Shaping an antibody Fv against IscX

An arginine sits on a loop of the Fe-S assembly protein IscX, where both chains of our starting antibody Fv meet it. The designs below vary the Fv around this residue and across the neighbouring helices and loops. All structures are computed, and every verdict on binding comes from prediction rather than measurement.

Target sequence: MNLKWQDAEDIAIRLAEEHPDTDPLTVRFTDLHAWVVALPEFTDDPKKSNEKILEAIQMAWHEEYQDSRS

Starting design: VH: EVQLVESGGGLVQPGRSLRLSCTASGFTGTHQLTSWVRQAPGKGLEWVAEIESTLLSQHTEYAESVKGRFTISRDDSKSIVYLQMNSLRTEDTALYYCTRDHEEDVGDDPDDVEFGIVWGKGTTVTVSS VL: DIQMTQSPSSVSASVGDRVTITCRASQSVDFYLNWYQQKPGKAPKLLIYAADDLASGVPSRFSGSGSGTDFTLTISSLQPEDFASYFCQQLYSLPLTFGGGTKVEME

Modelled complex:
């Protein structure tokens, strides 16, 4: 599996697995960026993110987080 | 054109309070990271506080030296970020800058952006007996 | 806290010189490092972000390199407007910390 910045939903699943007790809404964007880049499956250019991309990942991770707690 | 303007500095006695304002204009986008950075006379730069807003969240962080005394907040209707400074000490004397991250579109591709950080001119806080 | 050690603290140089400034982090900051220029009485200005990316409107004579703990800012051919102080800042972890600065002054 090769995760790219545009794979927000698949990235979010991995973030939820790696950080199951982390509320995504409390995460600084710099930490979010670093945690995505640290995923073993992540193969995109670390510098090709932007505000819009990181917001999409946060939104998707928030949905995963809410689902796991309902 | 993007711009930040700080105001609210002044001369106050130790133990008193001040509220600084950082007024933003010309910014677009949904992610808003605004920070306060201070520079004491003849000293280096020290990060003080930040407020980060996205479509989903806001959060704040503080330097240990100001935690519990300073509060960062925002008023989106006025495009202002505040730094409420309580229980001021002489070591809080500094020029206070606000900064804000900014992404600017580059060329034809809407996903290509250039990153920048905008600084205001600063507002001076002097805490002295 | 991540300490940022900058060297040299000052350098005397002439127009046209190549100037190299270094910044060392006490632990890895990956590429989360910015360089700033500050002239007397003025706010800092972003030059380089993400260790080696040139900020908007910054001349190409400025370049950044490095990752992890060791970083370099290079001015390939010093211009009269480049006499200023230069600071690094790590953005990897809180508290965000700055280097002590390097003053570039006319020989």

Numbering runs sequentially along each chain, without an antibody numbering scheme. Binder residues carry VH or VL, and all others belong to IscX. Each design is built on and compared with the working design, the best so far.

1. What does VL L94A do to the starting design? Prediction: it improves binding. The leucine rests against target R28, whereas alanine makes no lasting contact. The backbones of VL L91 and VL Y92 now hydrogen-bond to R28, while VH H59 loses its packing there and VH L56 leaves Q58. The arginine may settle differently beside this version of the loop. This becomes the working design.

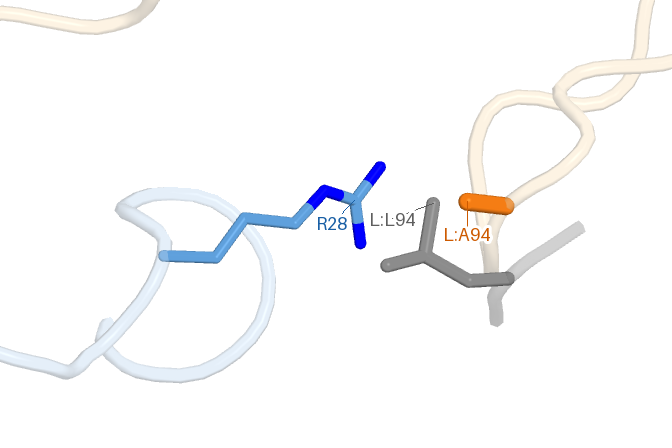
VL L94A beside target R28, with the old side chain in gray, the new one in orange and the target in blue. Throughout, dashed lines are the polar contacts of just the one model drawn; the text follows the consensus of the predictions, so the two can differ.

2. How do VH S53Q and VH D111T fare together? Prediction: the pair is beneficial. VH position 53 has no stable contact before or after. VH D111 only grazes target N50, and the threonine brushes Q6 and I53 as well. Elsewhere, VH T54 gains packing against Q58 and VH L56 against H62, so the benefit may be indirect. Both mutations carry forward.

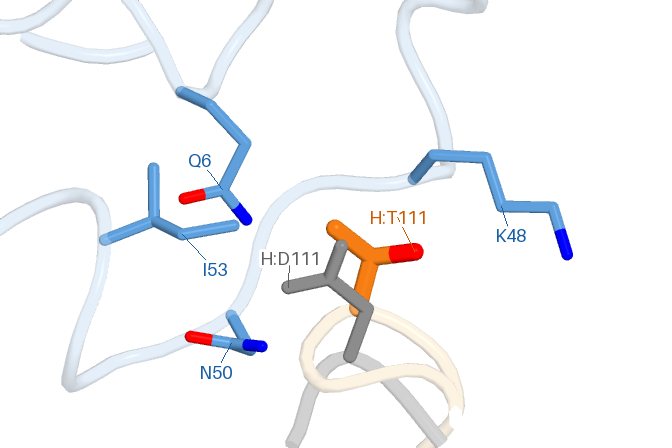
VH D111T with target Q6, K48, N50 and I53.

3. What about VH T111I with VL Y32F? Prediction: binding is impaired. The isoleucine leans on target I53, but phenylalanine, lacking tyrosine's hydroxyl, gives up hydrogen bonds to H33 and the A34 backbone. That loss plausibly outweighs the new contacts, although the two mutations are not separated here. The working design stays.

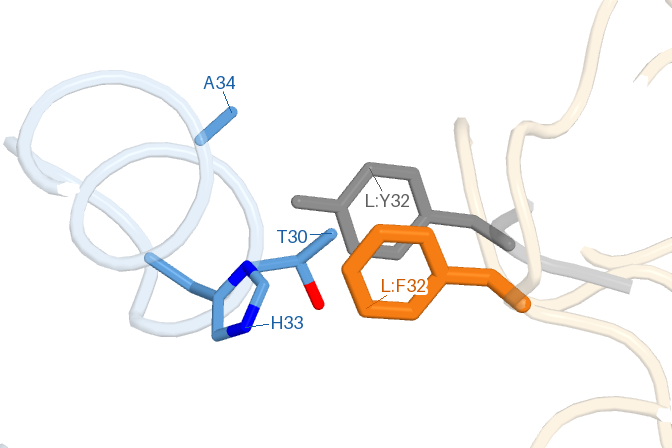
VL Y32F with target T30, H33 and A34.

4. Do VH T30S and VH P110D change anything? Prediction: together they are neutral. Serine keeps a hydroxyl and with it the hydrogen bond to target E55. The aspartate loses the proline's backbone hydrogen bond to N50, while VH L55 gains contact with E55. These small shifts may offset each other, and neither mutation is kept.

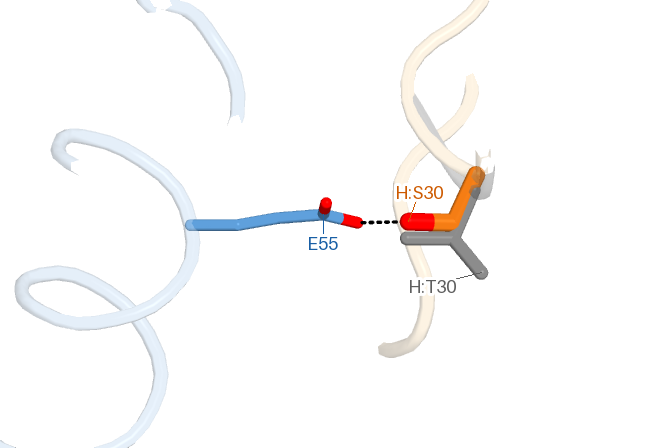
VH T30S with target E55.

5. What follows from VH S57L, VH T111P and VL L96F? Prediction: the combination is strongly deleterious. VH L57 lies against target L25 and T26 but cannot make serine's hydrogen bond to Q58, and VH T54 loses its hold on Q58 too. The proline makes no lasting contact, and VL position 96 still only skims R28. Losing the bonds to Q58 is a likely cause, and all three mutations are dropped.

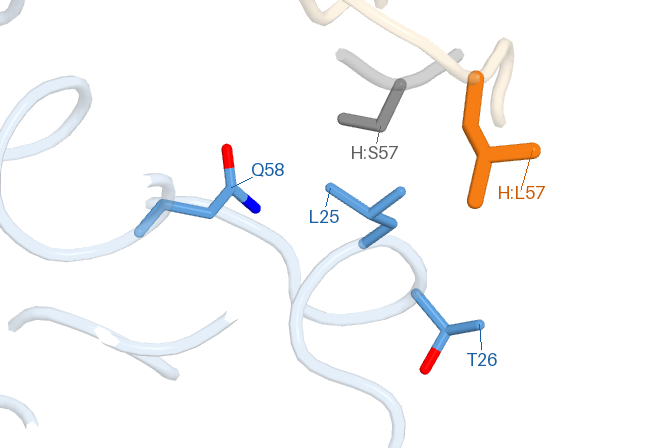
VH S57L with target L25, T26 and Q58.

6. What does VH T111D do alone? Prediction: binding is essentially unchanged. The restored aspartate hydrogen-bonds to target Q6 in place of threonine's glancing contacts. This hints that VH S53Q matters to the gain in design 2, though no direct contact explains how. The working design keeps threonine.

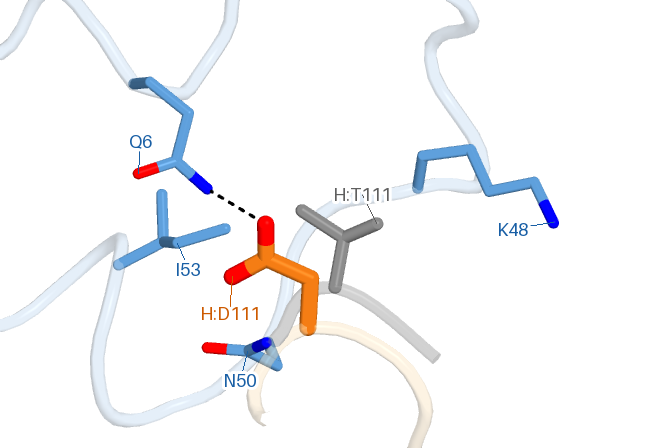
VH T111D with target Q6, K48, N50 and I53.

7. How does the Fv respond to VH H31K, VH H59Q and VL D53W? Prediction: they severely impair binding. Lysine stays against target F29 and E51 but loses histidine's hydrogen bond to E51. The glutamine bonds to the L25 backbone and the tryptophan lies on K47, while VL Y32 lets go of A34. The lost hydrogen bonds may be the cost, but no single mutation can be blamed, and none is kept.

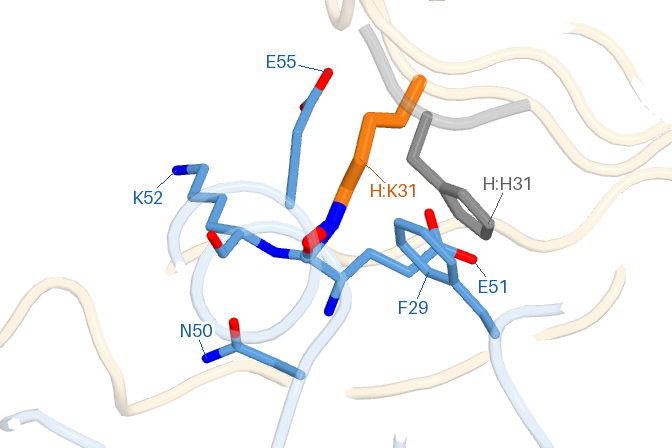
VH H31K with target F29, N50, E51, K52 and E55.

8. Does VL L91I make a difference? Prediction: the swap is neutral. Both residues hydrogen-bond to target R28 through the backbone, which probably explains why side-chain branching matters little. The working design is unchanged.

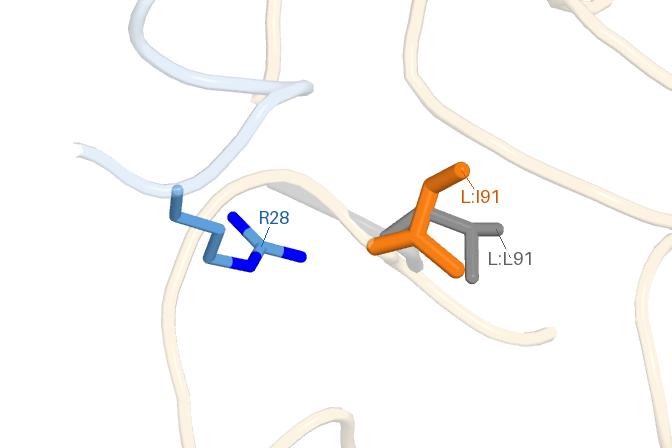
VL L91I with target R28.

9. What happens with VH L56F? Prediction: it is deleterious. Leucine nestles against target L25, M59 and H62, while phenylalanine keeps L25 and M59 but loses H62. A flat, rigid ring seems to fit this largely hydrophobic patch less well than a branched chain. Leucine stays.

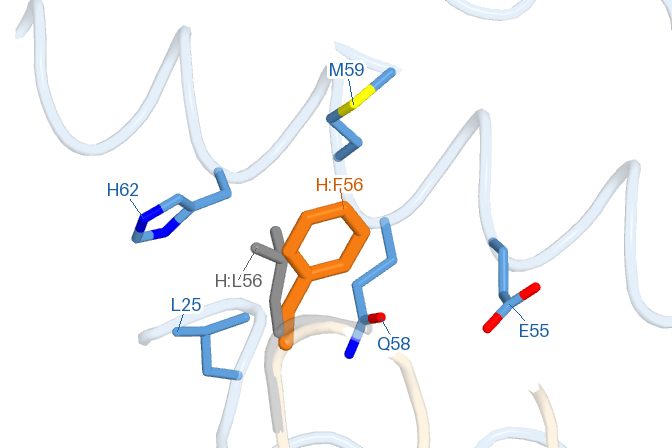
VH L56F with target L25, E55, Q58, M59 and H62.

10. And VH L56A? Prediction: it sharply impairs binding. Alanine only brushes target L25 and Q58, leaving M59 and H62 behind. Farther away, VH E50 loses its salt bridge to R28 and VL Y32 loses A34. The leucine appears to help seat the whole interface, and it remains in the working design.

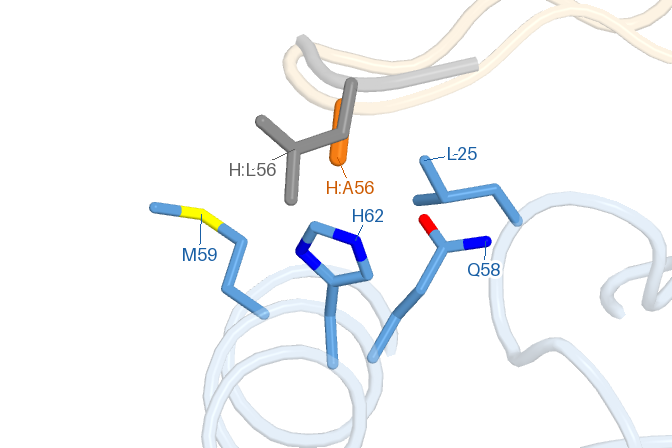
VH L56A with target L25, Q58, M59 and H62.

11. What comes of pairing VH T111D with VL Y92H? Prediction: the effect is neutral. The aspartate hydrogen-bonds to target Q6 and, through its backbone, to N50. Histidine preserves tyrosine's backbone bond to R28, but the salt bridge from VH E50 to R28 disappears. Gains and losses may cancel, and the pair is set aside.

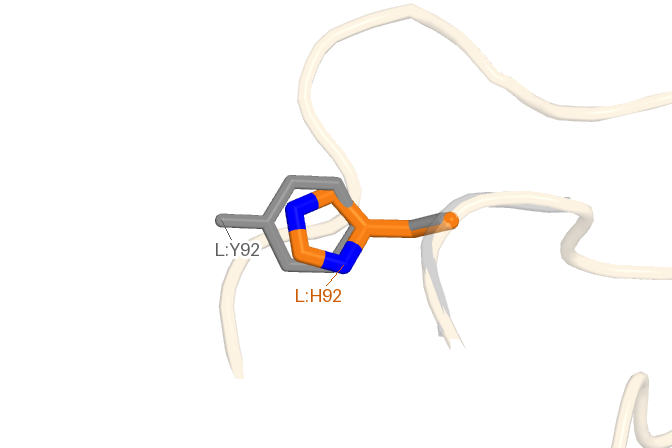
VL Y92H, with no target residue near enough to be drawn.

12. How about VH P110D with VH T111D? Prediction: binding stays about the same. VH D110 retains the backbone hydrogen bond to target N50 and adds a salt bridge to K52, while VH D111 bonds to Q6. These polar contacts may only repay the cost of taking charged groups out of water. Neither mutation carries forward.

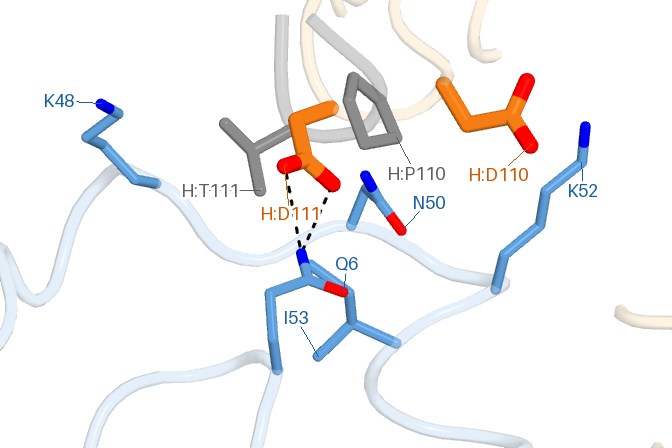
VH P110D and VH T111D with target Q6, K48, N50, K52 and I53.

13. Where do VH V113Y and VL D52W lead? Prediction: they impair binding. Tyrosine keeps valine's contact with target N50 and adds a hydrogen bond to the S49 backbone. Tryptophan rests on K47 but gives up the salt bridge, which VL D53 takes over. The added bulk or the shifted charge pairing may be responsible, and the working design stands.

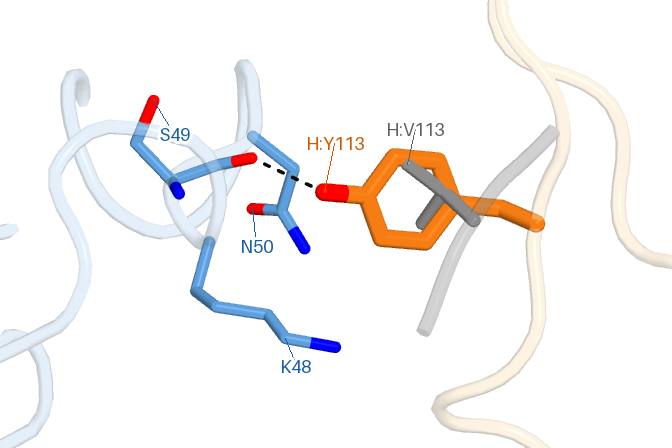
VH V113Y with target K48, S49 and N50.

14. What do VL L91I, VL Y92R and VL A94L do together? Prediction: the trio improves binding. VL positions 91 and 92 keep their backbone bonds to target R28, and the restored VL L94 lies against it again. The new arginine forms a salt bridge with D31, despite sitting near the like charge of R28. That bridge may help, as may having packing and backbone bonds on R28 at once, but neither is tested alone. All three enter the working design.

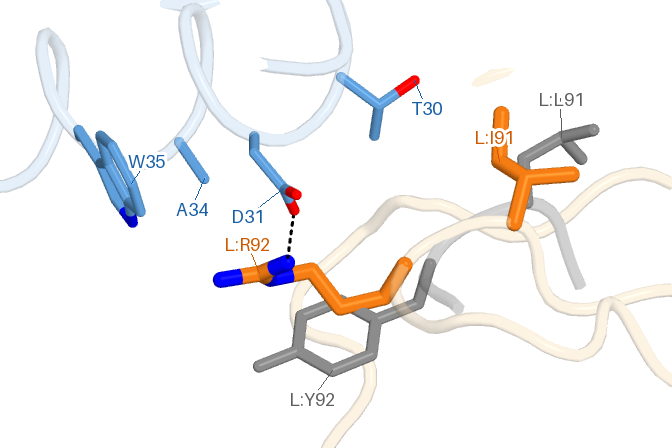
VL Y92R and VL L91I with target T30, D31, A34 and W35.

15. What is the effect of VH D105P, VH T111F and VH V113T? Prediction: the set is neutral. Proline removes a salt bridge to target K52, and VH T113 has only a light touch on N50. Phenylalanine may compensate by covering K52 and I53 and bonding to N50 through its backbone. The mutations are not kept.

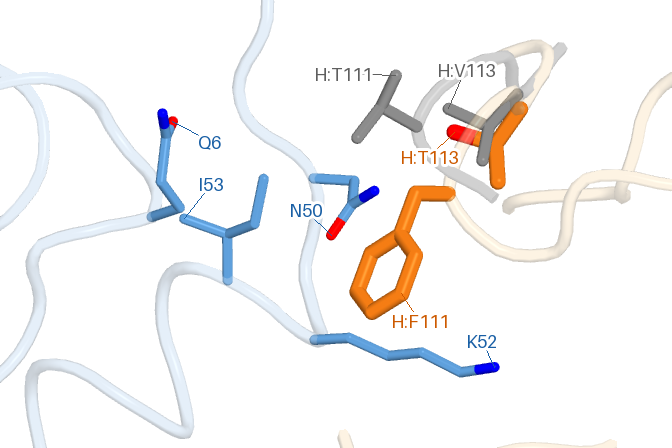
VH T111F and VH V113T with target Q6, N50, K52 and I53.

Design 14 is the best overall, with a confidently modelled interface and predicted binding far better than the start. It differs from the start by VH S53Q, VH D111T, VL L91I and VL Y92R.

Final design: VH: EVQLVESGGGLVQPGRSLRLSCTASGFTGTHQLTSWVRQAPGKGLEWVAEIEQTLLSQHTEYAESVKGRFTISRDDSKSIVYLQMNSLRTEDTALYYCTRDHEEDVGDDPTDVEFGIVWGKGTTVTVSS VL: DIQMTQSPSSVSASVGDRVTITCRASQSVDFYLNWYQQKPGKAPKLLIYAADDLASGVPSRFSGSGSGTDFTLTISSLQPEDFASYFCQQIRSLPLTFGGGTKVEME

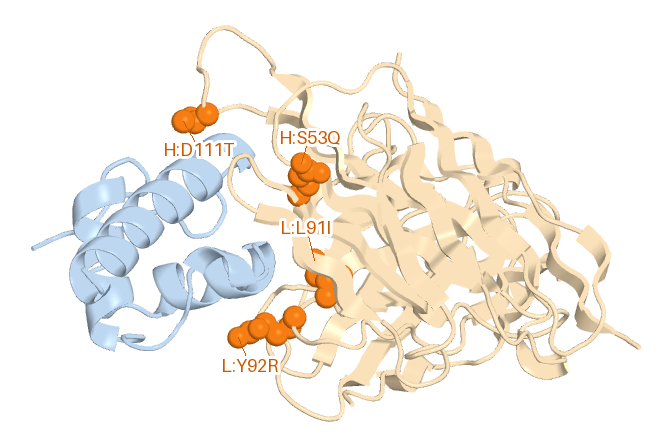
The final complex, with IscX in pale blue, the Fv in pale orange and side chains that differ from the start as orange spheres.

So what does IscX want from a binder? The predictions most clearly favor leucine at VH 56, against target L25, M59 and H62, where a ring does worse and alanine much worse. Around R28, they favor backbone hydrogen bonds from VL 91 and VL 92. The best design pairs these with acidic VH E50, nonpolar VL L94 and an arginine at VL 92 reaching D31.

With less certainty, since these mutations come in groups, the predictions favor hydrogen-bonding side chains facing the helices: VH S57 for Q58, VH H31 for E51, and VL Y32 for H33 and A34. They also lean toward aspartate at VL 52 beside K47, while VH 111 tolerates varied side chains and extra acidic contacts there bring no clear gain. The changes to avoid are resizing VH L56, removing those hydrogen bonds to the helices and, more tentatively, placing tryptophan against K47.